Q: The target is a bacterial polyketide cyclase: MNHMEKDVIKQLYTDCLTVNTHADPAAIMGNLLADDFQSIGSVETKGKAALIGQVQFFWKLIPDLKWDVQEMIQEGDKVVVRSIASGSPKGDFMGTPTDGSKSFKIMTIDIHTVVGGKIKQAYHLEDWAVGMQQLRG

The starting minibinder is: GLITFEELAKLAKENGEAVEDYFYKVYKDDEELMFEIASDIIDKLGDNKDAMRFLGRFFIKYIPFSL

Predicted structure:
């Protein structure tokens, strides 16, 4: 199945990173992520359980959260995704009080490694400097 | 069963600690259990302001924001 890597990654964005009425992100991510999965940012790394918990929390905090895939490029076991992430958080968001009246819309770039049909690793870059300016007004 | 938010808040107060600090201190060495508890609180108390404030502070302080 030569489309397996892109399909796995696409499901992450459509069913877990975008809030919807029918998917259970914990169950889906439990299946999509390798047990030793690492999400790697500039200064932090988090594992499978941490990411699942954070996504579940974000679904409550940001009921309109959307990660809209713009392009997906595959080379070998690497899948690169450029997305537009948007949402209108209601609550304490990264230390900023929000009430749903302001929104972020930012570009993100992620580099995933898919091994054996599971996501083993993701490097991510998310433009939260811009996102926080948008939320603060 | 899993510890509840109300039980966590009571224990944190008895220990003179913020709920997120007590929660992380007690559960950090069993990450799977820690996030099972967090998930259970999200499921049961997702519209409770105090619980969501605890979770927000926990994720900000101990699980940095990024997806």
């Amino acid at each position: 199945m030569n489309h397996m890597e892109k399909d796995v990654i696409k499901q992450l964005y459509t069913d877990c990173l975008t809030v919807n009425t029918h998917a259970d992100p914990a169950a889906i991510m439990g299946n999509l992520l390798a047990d030793d999965f690492q999400s790697i940012g500039s200064v932090e790394t988090k594992g499978k359980a941490a990411l699942i918990g954070q996504v579940q929390f974000f679904w409550k905090l940001i009921p309109d959260l959307k990660w809209d895939v713009q392009e997906m490029i595959q080379e070998g076991d690497k899948v690169v995704v450029r997305s537009i992430a948007s949402g209108s958080p209601k609550g304490d968001f990264m230390g900023t009080p929000t009430d749903g009246s302001k929104s972020f819309k930012i570009m993100t770039i992620d580099i995933h490694t898919v091994v054996g049909g599971k996501i083993k690793q993701a490097y991510h870059l998310e433009d939260w400097a811009v996102g926080m300016q948008q939320l603060r007004g | 069963g899993l510890i509840t938010f109300e039980e966590l808040a009571k224990l944190a107060k008895e220990n003179g600690e913020a709920v997120e600090d007590y929660f992380y201190k007690v559960y950090k060495d069993d990450e799977e259990l820690m996030f099972e508890i967090a998930s259970d609180i999200i499921d049961k108390l997702g519209d409770n302001k105090d619980a969501m404030r605890f979770l927000g502070r926990f994720f900000i302080k101990y699980i940095p924001f990024s997806l």

A: All structures and changes in binding here are computed from modelled interfaces, not measured.

Q: What does the binder mutation Phe35→Ala do?

A: Phe35, in helix 3, rests on the target's Ala49 and Ala50. Computed binding goes down, and the variant cannot be placed reliably. Alanine is probably too short to cover those small residues.

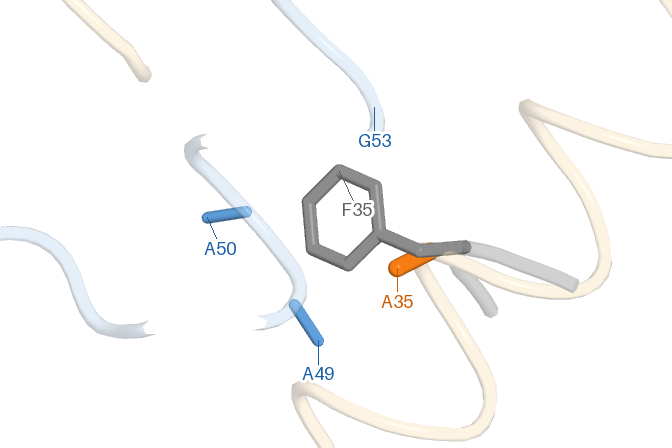
Phe35→Ala, with the old side chain gray, the new one orange and target Ala49, Ala50 and Gly53 blue. Dashes in these pictures mark polar contacts in a single prediction; the discussion ignores those that don't recur across predictions.

Q: What about Phe35→Ile with Phe59→Gln and Pro64→Gln?

A: Besides Phe35, this changes helix 4's Phe59, lying against target Gly53, Gln54 and Phe57, and the tail's Pro64, which touches target Glu44 and makes backbone hydrogen bonds to Lys46 and Gln54. The variant scores far below the starting design, with no dependable pose. Polar glutamine may suit Phe59's patch poorly, but no mutation is isolated.

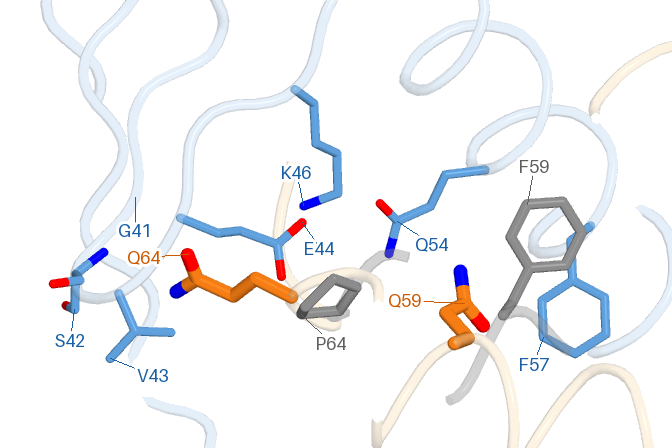
Pro64→Gln and Phe59→Gln near target Glu44, Lys46, Gln54 and Phe57.

Q: And Glu31→Ser, Phe65→Ala and Leu67→His?

A: Glu31 grazes target Ala49. In the tail, Phe65 contacts target Phe58, Phe93, Met94 and Trp128, while Leu67 meets target Leu51, Phe58 and Trp67 and bonds through its backbone to Glu126. Predicted affinity is far lower and the placement uncertain, plausibly because two hydrophobic anchors disappear together.

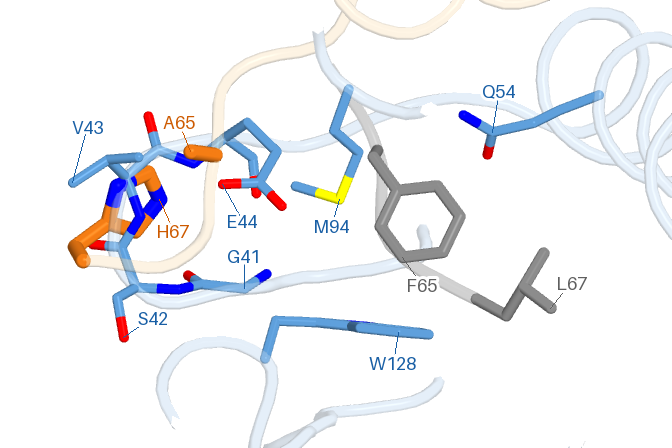
Leu67→His and Phe65→Ala, overlaid on the earlier pose, near target Gln54, Met94 and Trp128.

Q: How does Ile42→Val fare?

A: Ile42, in helix 3, sits against target Gln56, Phe57 and Lys60. The mutation is predicted to be harmful. Valine loses Phe57, suggesting that reach matters, although binder Leu67 gains target Leu17.

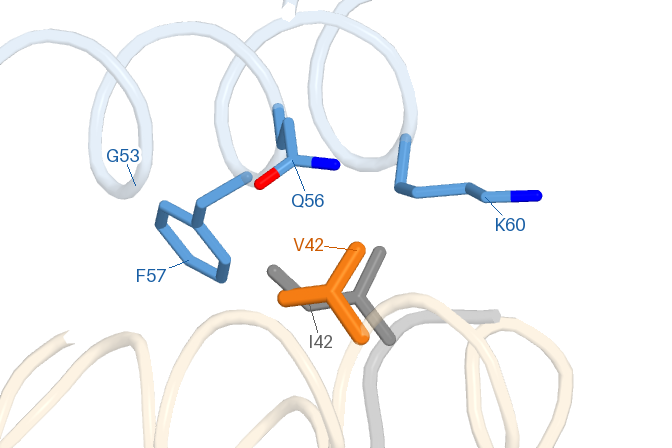
Ile42→Val beside target Gln56, Phe57 and Lys60.

Q: What happens with Phe65→Val and Ser66→Thr?

A: Phe65 occupies the aromatic patch around target Met94; Ser66 hydrogen-bonds to target His124 and, through its backbone, Lys46. Computed binding goes up, making this the template for further mutations. Val65 keeps Met94 and adds a backbone hydrogen bond to target Gln54. Thr66 keeps Lys46 and trades His124 for contact with target Glu126. Binder Ile60 and Ile63 gain target Asp92 and Lys46, respectively. The tail may settle better, though neither mutation can take sole credit.

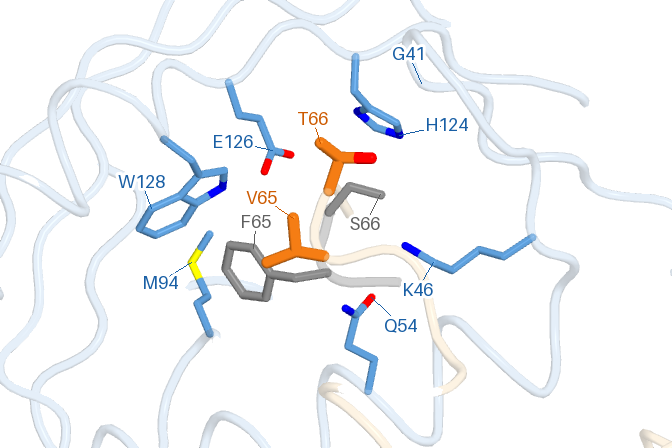
Phe65→Val and Ser66→Thr among target Lys46, Gln54, Met94 and Glu126.

Q: Suppose that template takes Ser39→Leu and Gly56→Trp?

A: Binder Ser39 hydrogen-bonds to target Gln56, and Gly56, in helix 4, just brushes target Phe57. The pair comes out far behind in the prediction, without a reliable pose. Leucine's side chain cannot make that bond, and tryptophan may crowd the interface.

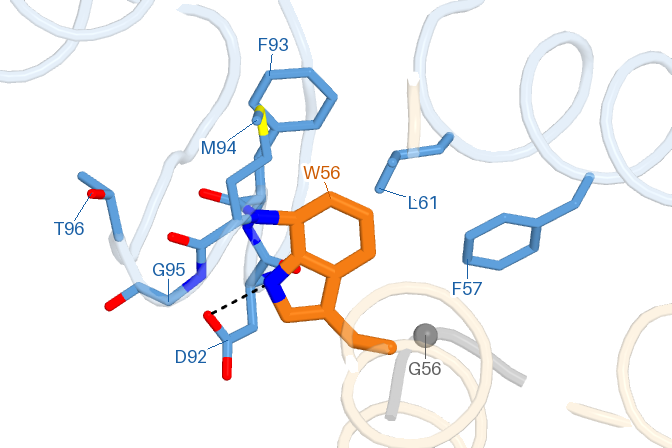
Gly56→Trp near target Phe57, Leu61, Phe93 and Met94.

Q: What of Asp40→Glu with Thr66→Ser?

A: Asp40, in helix 3, has no lasting target contact; Thr66 meets target Lys46 and Glu126. The variant scores below the template. Glu40 stays free and Ser66 keeps both partners, so the contacts don't explain it.

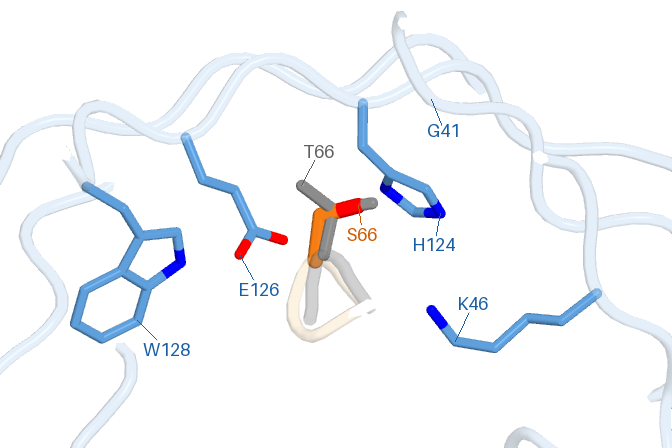
Thr66→Ser beside target Lys46, His124 and Glu126.

Q: And Gly56→Ala alone?

A: Glycine only skims target Phe57. The mutation is predicted to be harmless but no help, so the template stays. Alanine rests on Phe57 and binder Val65 gains target Phe93, while binder Ile60 loses target Met94; these shifts may cancel.

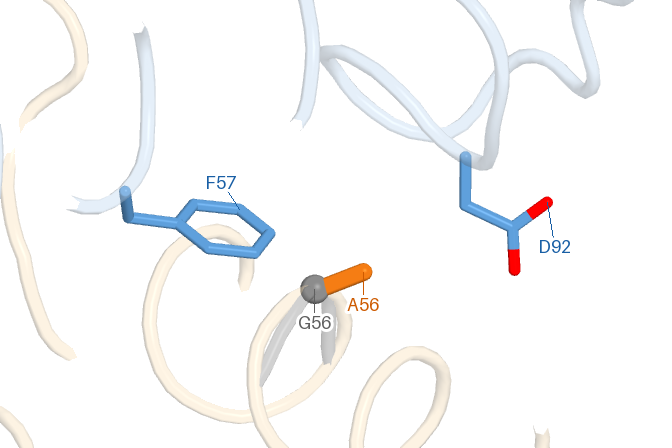
Gly56→Ala with target Phe57 and Asp92.

Q: What do Phe35→Ala and Val65→Phe do together?

A: Phe35 covers target Ala49 and Ala50, and Val65 engages target Gln54 and Met94. Computed binding goes down sharply, leaving no trustworthy pose. Phe35→Ala is already unfavorable alone, and the restored ring at 65 may add to the cost.

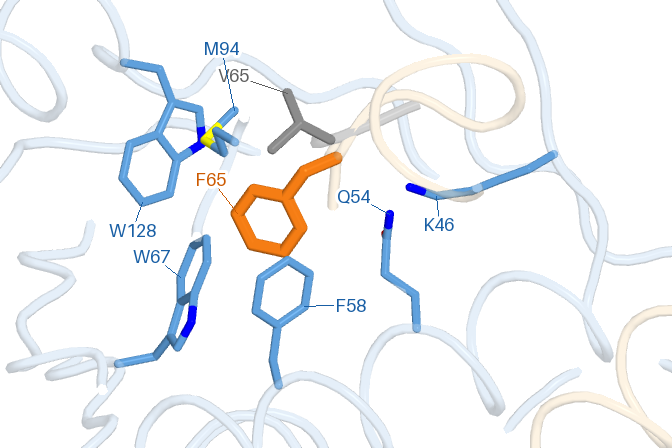
Val65→Phe among target Gln54, Phe58, Met94 and Trp128.

Q: How about Thr66→Lys?

A: Thr66 lies against target Glu126, its backbone bonded to target Lys46. Predicted affinity is much lower, and the binder's position is unclear. Despite the nearby glutamate, a long, positive side chain may fit badly beside Lys46.

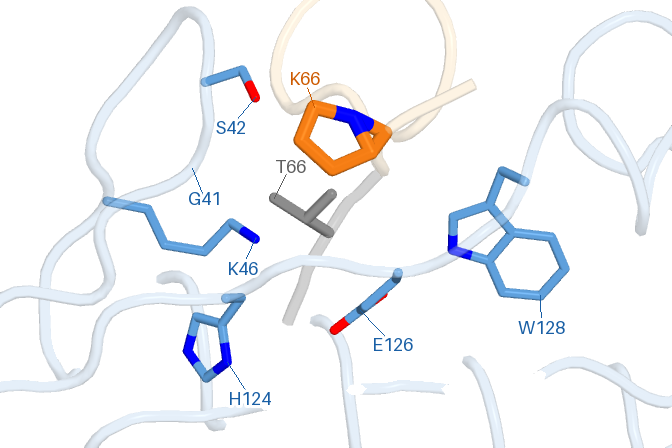
Thr66→Lys, overlaid on the earlier pose, near target Lys46, His124 and Glu126.

Q: What about Ile60→Phe, Val65→Pro and Thr66→Ser?

A: Ile60, in helix 4, touches the target loop at Asp92, Phe93 and Met94. Val65 meets target Gln54 and Met94, and Thr66 target Lys46 and Glu126. This variant comes out ahead in the prediction and becomes the template. Phe60 lies on target Met94 and Gly95, while both tail positions keep their partners. The ring may suit that loop and proline may stiffen the tail, but their effects aren't separated.

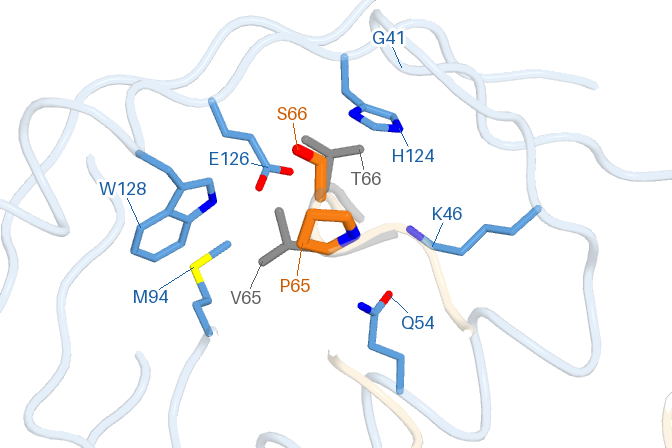
Thr66→Ser and Val65→Pro near target Lys46, Gln54, Met94 and Glu126.

Q: From there, Met52→Val and Arg57→Asn?

A: Both sit in helix 4, Met52 against target Phe57 and Leu61, Arg57 lightly touching target Asp92. The pair is predicted to be very harmful. Val52 scarcely reaches Phe57, Asn57 has no stable partner, and binder Pro64 loses its packing against target Lys46. Binder Arg53 gains a salt bridge to Asp92, but the lost packing probably outweighs it.

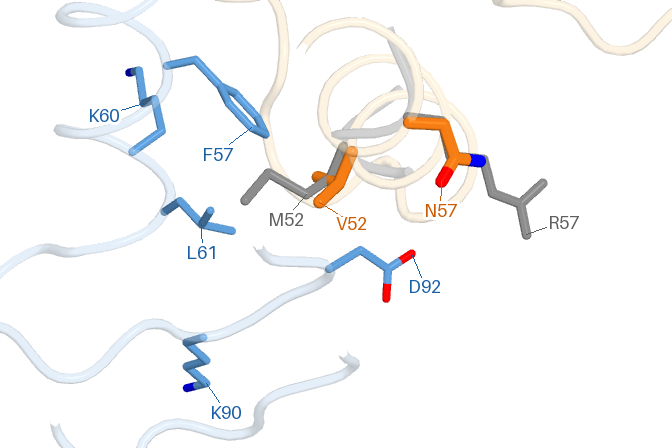
Met52→Val and Arg57→Asn with target Phe57, Leu61 and Asp92.

Q: What does Pro64→Gly do?

A: Pro64 leans on target Glu44 and Lys46, with backbone hydrogen bonds to Lys46 and Gln54. Predicted affinity is higher, and this becomes the template. Glycine gives up the packing but keeps both bonds, and binder Met52 gains target Lys60. Extra flexibility may let the backbone make those bonds with less strain.

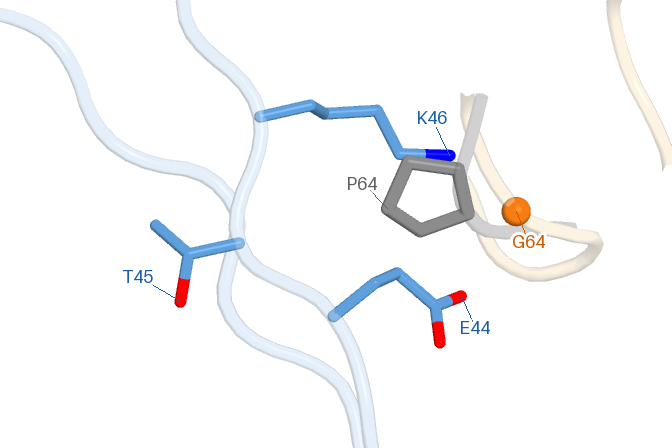
Pro64→Gly beside target Glu44, Thr45 and Lys46.

Q: And Leu55→Phe with Ser66→Arg?

A: Leu55, in helix 4, contacts target Phe57. Ser66 now hydrogen-bonds to target Glu44, besides meeting Lys46 and Glu126. The variant scores far below the template. Phe55 keeps Phe57; Arg66 keeps Lys46 but exchanges both glutamates for target Trp128. As with lysine, a long, positive residue seems ill suited there, though Phe55 may contribute.

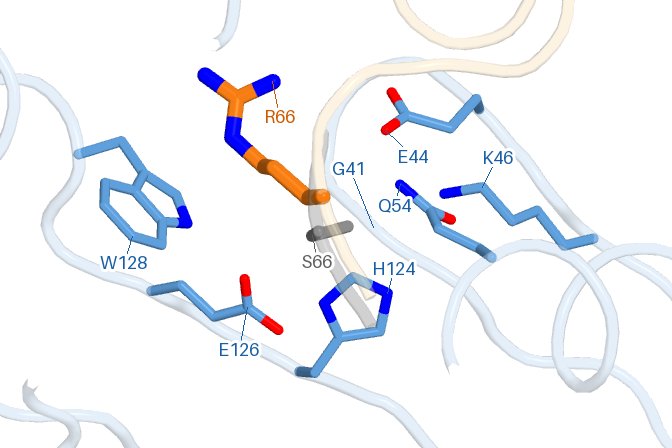
Ser66→Arg among target Glu44, Lys46, Glu126 and Trp128.

Q: How do Phe35→Ala, Leu45→Ala and Phe60→His fare?

A: Phe35 covers target Ala49 and Ala50, Phe60 covers target Met94 and Gly95, and Leu45, in a loop, has no persistent target contact. Computed binding goes down. Ala35 retains only Ala49, and His60 only Met94. Binder Ser66 gains target His124, but Leu67 loses target Leu51 and a backbone bond to target Ser39. Reduced hydrophobic coverage is a likely cause.

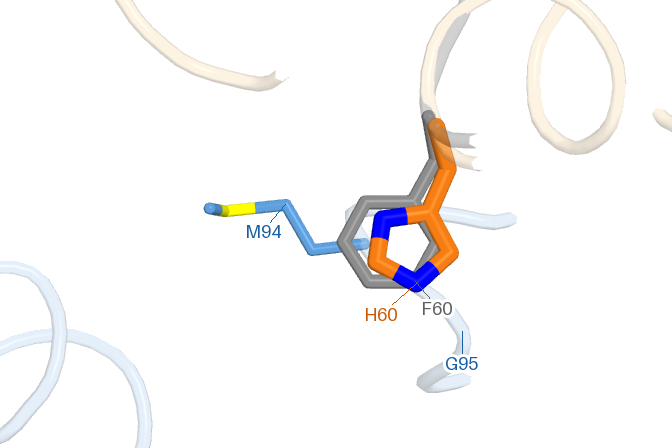
Phe60→His beside target Met94 and Gly95.

Q: What about Ile42→Val, Phe59→His and Phe60→Leu?

A: Ile42 touches target Gln56, Phe57 and Lys60; Phe59 spans target Gly53, Gln54 and Phe57; Phe60 meets target Met94 and Gly95. The variant comes out behind in the prediction. The replacements lose Gln56, Gly53 and Gly95, respectively, suggesting that smaller side chains leave this surface underfilled.

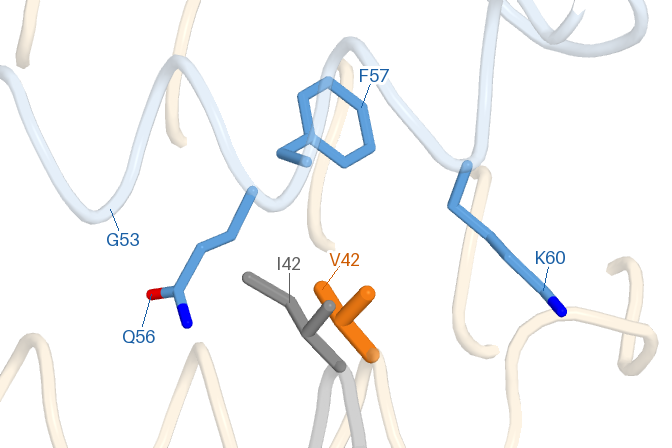
Ile42→Val near target Gly53, Gln56, Phe57 and Lys60.

Q: And Phe59→Leu alone?

A: Phe59 lies across the target helix at Gly53, Gln54 and Phe57. Predicted affinity is far lower. Leucine loses Gly53, binder Phe60 loses target Gly95, and Gly64 loses its bond to target Lys46. Binder Pro65 gains target Trp128 and Ser66 a backbone bond to target Gln54, apparently without compensating. A flat ring probably covers the surface exposed at glycine better than a branched chain.

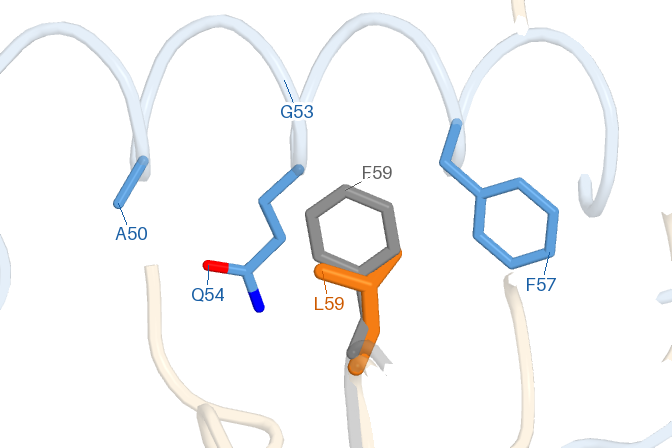
Phe59→Leu against target Gly53, Gln54 and Phe57.

Q: Which design is best overall?

A: The template carrying Ile60→Phe, Pro64→Gly and Phe65→Pro relative to the start, with serine restored at 66. Its predicted affinity is far higher than the starting design's, and its interface is confidently modelled: GLITFEELAKLAKENGEAVEDYFYKVYKDDEELMFEIASDIIDKLGDNKDAMRFLGRFFFKYIGPSL

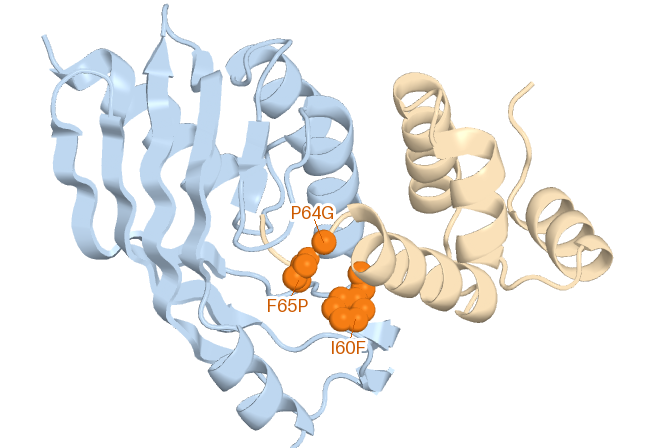
The final complex, with the target pale blue, the binder pale orange and side chains that differ from the start as orange spheres.

Q: What does this target want from a binder?

A: The predictions favor broad hydrophobic coverage from the binder's helices: Phe35 over target Ala49 and Ala50, Phe59 over target Gly53, and Ile42 reaching target Phe57. Single mutations support each. Combined variants also point to a long Met52 by target Leu61, a hydrogen-bonding Ser39 by target Gln56, and an aromatic Phe60 on target Met94 and Gly95.

In the tail, they favor backbone hydrogen bonds to target Lys46 and Gln54, with glycine at 64, compact proline or valine at 65, serine or threonine at 66, and hydrophobic Leu67 against target Leu51, Phe58 and Trp67. They argue against shrinking the helical anchors or putting long, positive residues at 66 and, less certainly, against polar replacements for the anchors or great bulk at binder position 56.